# Reshaping a nanobody against a DUF5071 protein

An arginine, with its long, positively charged side chain, stood out at the end of a helix on the target, a DUF5071 domain-containing protein from Bacillales. Beside it lay a nonpolar patch of proline, tryptophan and methionine. A 117-residue nanobody was modelled against this site, and a script chose the changes, applying each trial to the best design so far. All structures and outcomes here were computed, and none was measured in an experiment.

Target sequence: MDHLREYLPKDKHDFESVAVLKGLEREKITELIPNLLEWLRDMNWPIAAEIARLLLRYPEEVIPHLWMVLRSGDEIWKYWCLEYLVGELPRIHFLVFKEELERIANQPTRGEELEEVHSAARRVLEFFGTN

Starting nanobody: QVQLVESGGGLVQSGDSLRLSCTASGRSVRGFILGWYRQAPGKRRELVADIFDPSLINYADSVKGRFTISRDNTKDTVYLQMNSLKPEDTAVYYCNALDLSTGAKYWGKGTQVTVSS

Modelled complex:
Amino acid sequence: MDHLREYLPKDKHDFESVAVLKGLEREKITELIPNLLEWLRDMNWPIAAEIARLLLRYPEEVIPHLWMVLRSGDEIWKYWCLEYLVGELPRIHFLVFKEELERIANQPTRGEELEEVHSAARRVLEFFGTN
Amino acid sequence: QVQLVESGGGLVQSGDSLRLSCTASGRSVRGFILGWYRQAPGKRRELVADIFDPSLINYADSVKGRFTISRDNTKDTVYLQMNSLKPEDTAVYYCNALDLSTGAKYWGKGTQVTVSS
């Protein structure tokens, strides 16, 4: 793990590190997923969208981490992970999240409501419901 | 297909510790998220903690620093170590398993924890 930290982006403009990450083996990317997901805490960071696309190459490996984000207390992080990751998963993987998305959409916590996580959950549900 | 059996509940005094165990049978739960929920009389069932692996653990704010969740995949068992128990922790504690490949959820029948002052 520690030697793999050298592959992590150094700052929000480090597109060179992102390009290197795109060439790494699945096993190495899998160990870095927690660190890479941190970049989705603010999708205004220039490299965040590229990191989201990178993570979507490994949907099975990302799913446990996404589940744990949705169960966390960080509502802004939930919002961005719904918009850029959960909503982009292959349909077969959406079913893992369906019940929790329905809970968020219909019975949000106060924090989820304030950060509009319920609105993001509704958009994901509508997308998969029409496709 | 997956059956969950809790054990370790009981009556204790404020400040005491308890350790809950939940063992799965029917099939391996290695790739599942395992968790503990609780329900006090008149309240909704709430998450206490869940775990995928030692690096992916969530705790409810009310139990952070007092409770520790862990799992042993060789025994298909999840544990909840409950320290510094308070009367507010009194509830039926339920084991939960989520199959991340299908979305299927499994629940135990629950074990009572009662904390007297």

Numbering runs sequentially along each chain and follows no antibody scheme. At the start, the target's R71 met the nanobody's Y37, L47 and D50. Residues from the CDR loops covered the target's P64, H65, W67 and M68.

## Trial 1: N58G and L98G

The nanobody's N58, in CDR2, lay against the target's M68 and hydrogen-bonded to its backbone, while L98, in CDR3, rested on the target's W67. Both became glycine.

Predicted binding was greatly diminished, and no reliable bound arrangement emerged. Removing the side chains probably cost contact surface and loosened the loops, though neither change was tested alone.

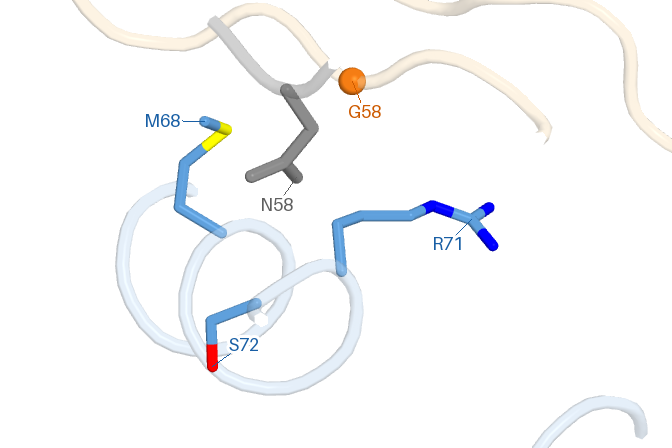
N58G beside the target's M68, R71 and S72, with the old side chain in gray, the new residue in orange and the target's residues in blue. The close-ups each come from a single predicted structure, whose polar contacts are dashed; the text follows the consensus of the predictions, so the two can differ.

## Trial 2: N58Q

The same asparagine, partner to the target's M68, was lengthened by one carbon to glutamine.

This variant was expected to bind more tightly than the start and was carried forward. Q58 kept the interactions with M68 and also reached the target's R71. The likely advantage was extra reach with the same neutral amide.

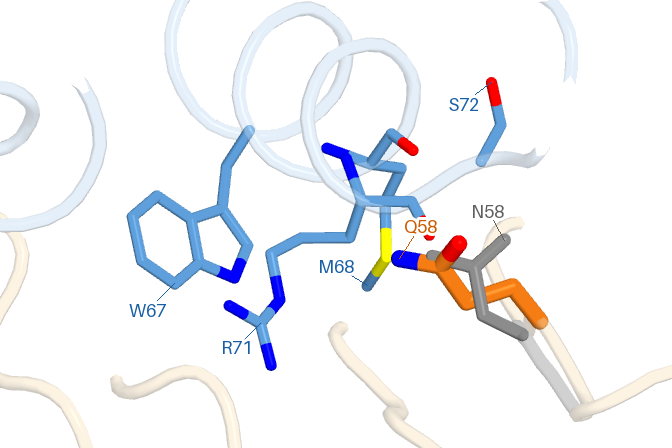
N58Q with the target's W67, M68, R71 and S72.

## Trial 3: D50W and I51L

In CDR2, D50 leaned on the target's M68, which I51 only grazed. They became tryptophan and leucine, respectively.

The pair sharply weakened modelled binding, leaving the nanobody's placement uncertain. Tryptophan may have been too bulky for the aspartate's place, although I51L could have contributed.

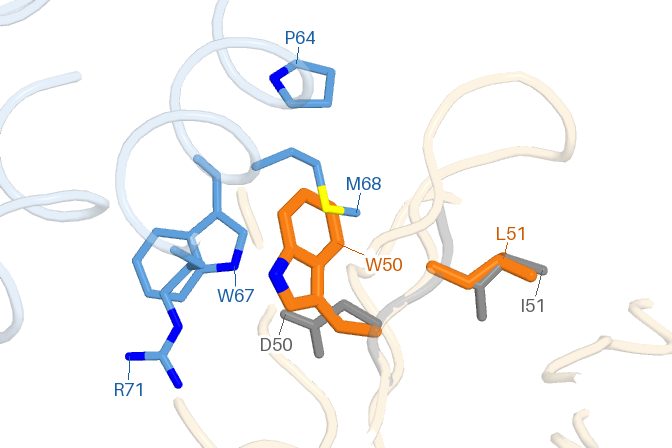
D50W and I51L laid onto the earlier design's pose, near the target's P64, W67, M68 and R71.

## Trial 4: Q58N and K105R

The nanobody's Q58, which contacted the target's M68 and R71, reverted to asparagine. In CDR3, K105, which formed a salt bridge with the target's E99, became arginine.

In the prediction, this variant performed far worse than the best design so far and had no convincing pose. Undoing N58Q probably explained part of the loss. The start had docked with asparagine there, however, so K105R may also have hurt despite preserving the charge.

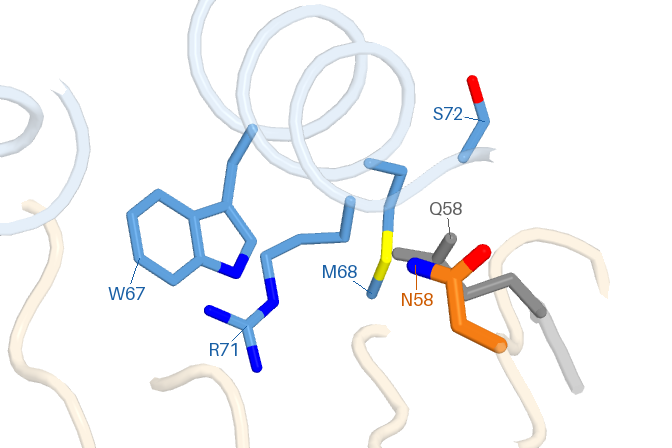
Q58N near the target's W67, M68, R71 and S72.

## Trial 5: L56S and Q58D

CDR2's L56, which spanned the target's P64, H65 and M68, became serine. Q58, beside the target's M68 and R71, became aspartate.

Computed binding fell steeply, and the complex was too uncertain to read. Serine offers little nonpolar surface, and aspartate lacks the amide that can donate a hydrogen bond to a backbone carbonyl, so either change could have been responsible.

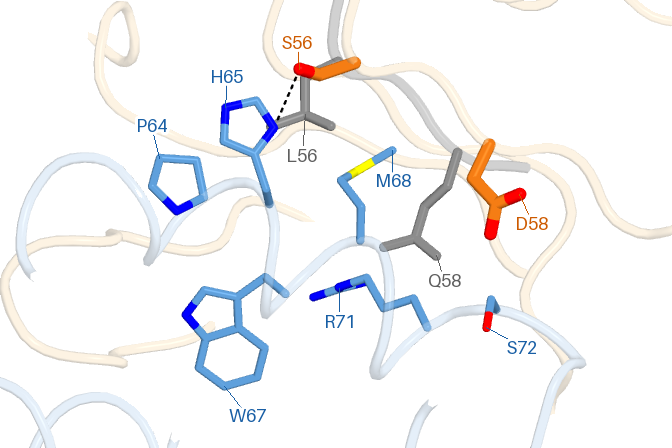
L56S and Q58D with the target's P64, H65, M68 and R71.

## Trial 6: S101Y and K105Q

In CDR3, S101 had no lasting contact with the target and became tyrosine. K105, paired with the target's E99, became glutamine.

The variant was predicted to bind more tightly, and both changes were kept. Y101 settled on the target's I63, while Q105 gave up the salt bridge and merely brushed R71. The nanobody's Q58 lost touch with R71, but N96 hydrogen-bonded to that arginine and L98 packed against it. The backbone of its L100 also bonded to the target's W67. Together, the changes seemed to reseat CDR3 more favorably.

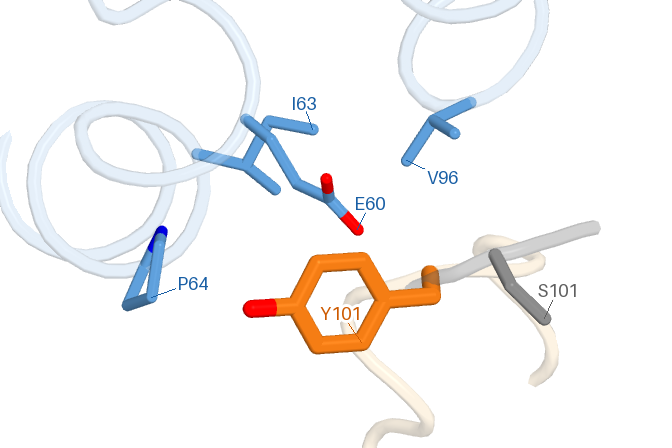
S101Y among the target's E60, I63, P64 and V96.

## Trial 7: D50W

Tryptophan again replaced the nanobody's D50, this time alone. In the best design so far, the aspartate touched the target's M68 and formed a salt bridge with R71.

D50W greatly weakened predicted binding, and no dependable pose remained. It was therefore harmful without I51L, probably because it removed the arginine's charge partner and crowded the interface.

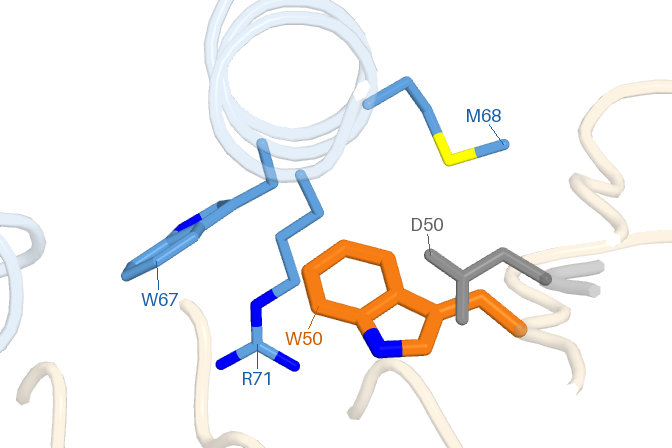
D50W beside the target's W67, M68 and R71.

## Trial 8: L100P

CDR3's L100 lay against the target's I63 and P64, with its backbone hydrogen-bonded to W67. It became proline.

The variant performed better in the model and became the best design so far. P100 let go of I63 but kept the P64 contact and the bond to W67. Its neighbor Y101 gained contact with P64 and a hydrogen bond to the backbone of the target's E60. Proline restricts backbone motion, which may have held the loop in a shape that suited the tyrosine.

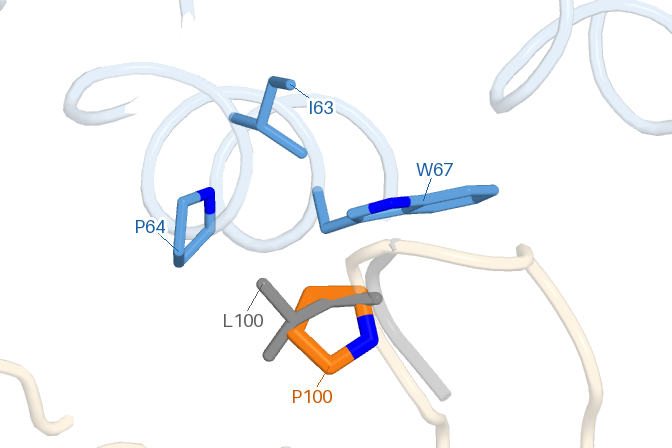
L100P with the target's I63, P64 and W67.

## Trial 9: I33Y and Y101N

CDR1's I33, nestled among the target's P64, W67 and M68, became tyrosine. The nanobody's Y101, which covered the target's E60, I63 and P64, became asparagine.

Modelled binding was much diminished. Y33 added hydrogen bonds to the backbone of P64 and M68, but N101 only skimmed the target's V96, and the nanobody's D50 and Q58 stopped packing against M68. The new bonds apparently could not make up for the lost contacts.

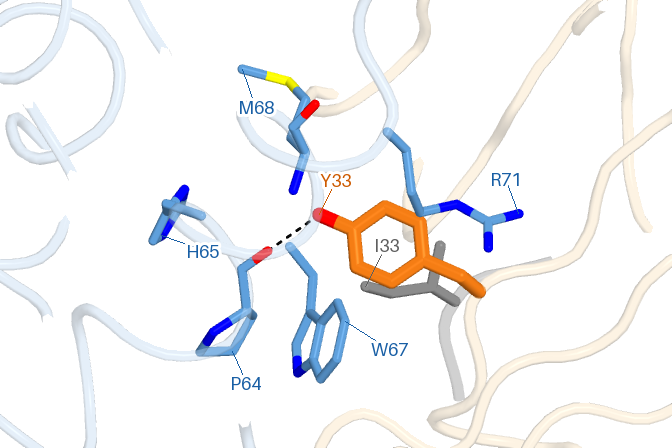
I33Y among the target's P64, H65, W67, M68 and R71.

## Trial 10: Q58R and G103S

The nanobody's Q58, now touching the target's M68 and S72, became arginine. CDR3's G103, just within reach of the target's W67 and V96, became serine.

This variant was expected to bind far less tightly. R58 kept the M68 interactions but lost S72, and S103 met W67. Elsewhere, the nanobody's I33 lost M68, while the target's R71 lost its packing with Y37 and its salt bridge to D50. A positive charge so near R71 may have disturbed that network, though the serine could not be excluded.

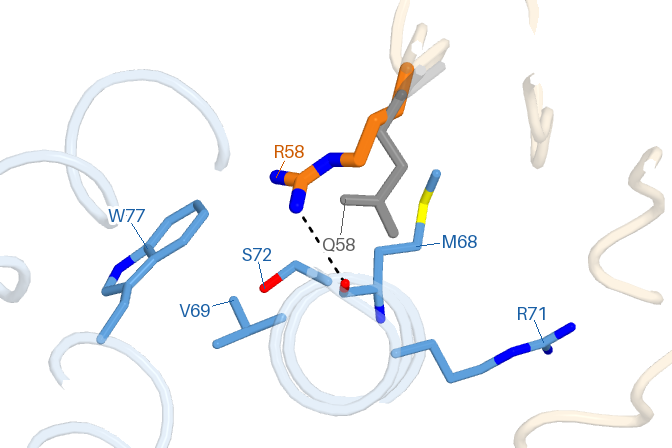
Q58R near the target's M68, R71 and S72.

## Trial 11: D50Y and I51L

The nanobody's D50, which touched M68 and paired with R71 on the target, became tyrosine. I51, in faint contact with M68, became leucine.

The changes severely weakened computed binding. Y50 lay against R71 without a salt bridge, and L51 made no persistent contact. The nanobody's Y37 no longer packed against R71, and its L56 traded M68 for the target's P34. As with tryptophan, an aromatic ring seemed a poor substitute for a small acid.

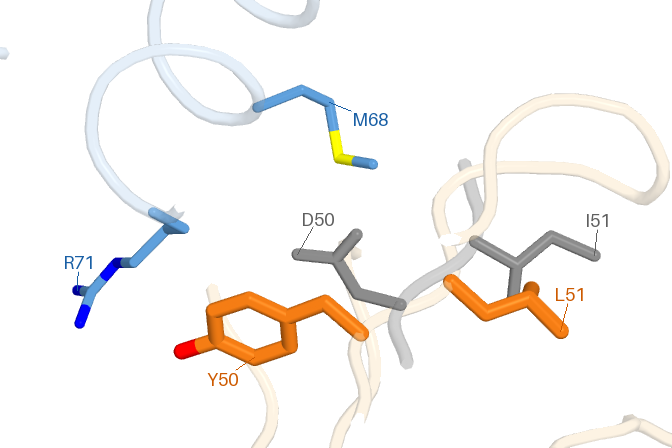
D50Y and I51L with the target's M68 and R71.

## Trial 12: P100G

Glycine replaced the nanobody's P100, which sat on the target's P64 and bonded to W67 through its backbone.

The variant fared far worse in the prediction. The W67 bond survived, but the P64 contact vanished, as did Y101's bond to the target's E60. This supported the idea that proline supplied both packing and a stiff base for its neighbor.

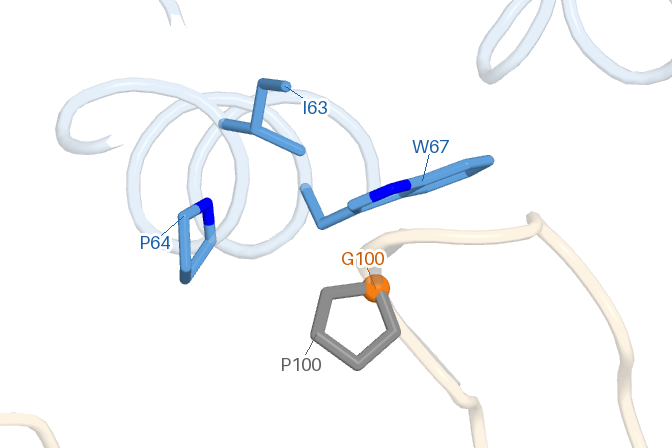
P100G beside the target's I63, P64 and W67.

## Trial 13: Q58E and L98Y

The nanobody's Q58, bonded to the backbone of the target's M68, became glutamate. L98, lying against the target's W67 and R71, became tyrosine.

Predicted binding dropped heavily, and the nanobody could not be placed with confidence. Glutamate has glutamine's shape without its hydrogen-bond donor, and tyrosine may have overfilled the leucine's space. The trial could not separate these possibilities.

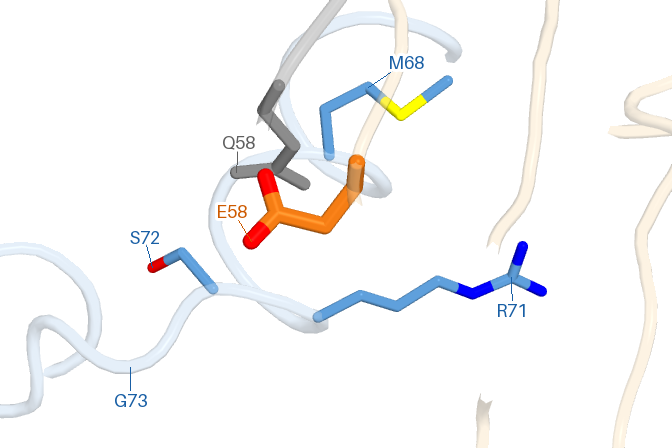
Q58E near the target's M68, R71, S72 and G73.

## Trial 14: G103M

The nanobody's G103, which hardly touched the target's W67 and V96, became methionine.

The variant was predicted to bind much less tightly. Yet M103 reached the target's V96 and E99, and the nanobody's P100 gained packing against W67, so the contacts did not explain the result. The loop may have needed a backbone shape that glycine adopts most easily.

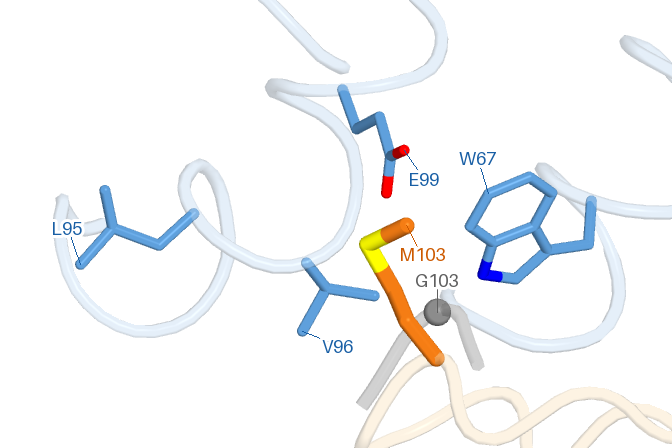
G103M with the target's W67, L95, V96 and E99.

## Trial 15: L56M

The nanobody's L56, resting on the target's H65 and M68, became methionine.

L56M left modelled binding essentially unchanged, and leucine was retained. M56 touched the same residues, suggesting that a nonpolar side chain of similar size could do the same job.

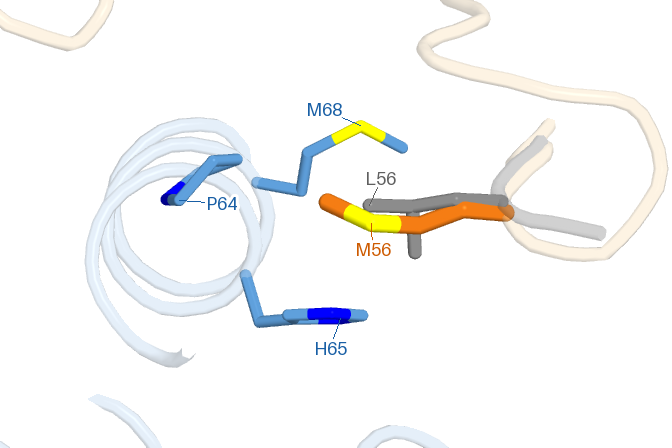
L56M beside the target's P64, H65 and M68.

## The final design: N58Q, L100P, S101Y and K105Q

The best design overall came from trial 8. It had a confidently modelled interface and was predicted to bind far better than the start.

Final nanobody: QVQLVESGGGLVQSGDSLRLSCTASGRSVRGFILGWYRQAPGKRRELVADIFDPSLIQYADSVKGRFTISRDNTKDTVYLQMNSLKPEDTAVYYCNALDPYTGAQYWGKGTQVTVSS

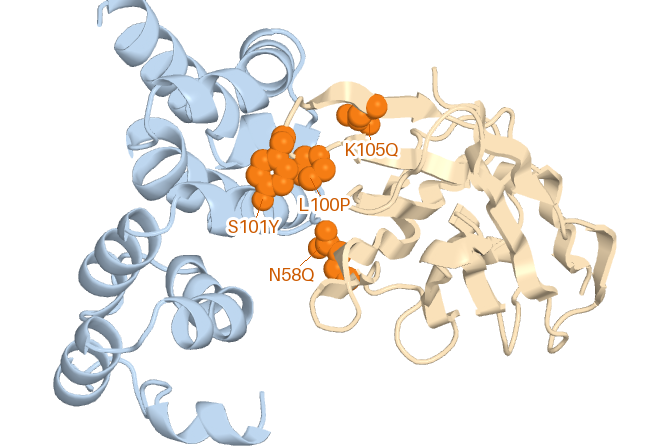
The whole final complex, with the target in pale blue, the nanobody in pale orange and the side chains changed by N58Q, L100P, S101Y and K105Q as orange spheres.

## What this target wants from a binder

The predictions favored nonpolar cover over the target's P64, W67 and M68, supplied by the nanobody's I33, F52, L98 and either leucine or methionine at 56. For the target's R71, they favored a small acid at nanobody position 50, accompanied by hydrogen bonds from Y37 and N96. At 58, glutamine's long, neutral amide best suited the backbone of the target's M68.

In CDR3, the favored combination was a rigid proline at 100, a tyrosine at 101 reaching the target's E60, I63 and P64, and glycine at 103. The salt bridge from 105 was dispensable, at least alongside S101Y.

The clearest things to avoid were aromatic bulk at 50, glycine at 100 and methionine at 103. Charge at 58, serine at 56 and replacements at 33, 98 or of Y101 also fared poorly, but were seen only in paired changes. Added contacts did not by themselves improve predicted binding.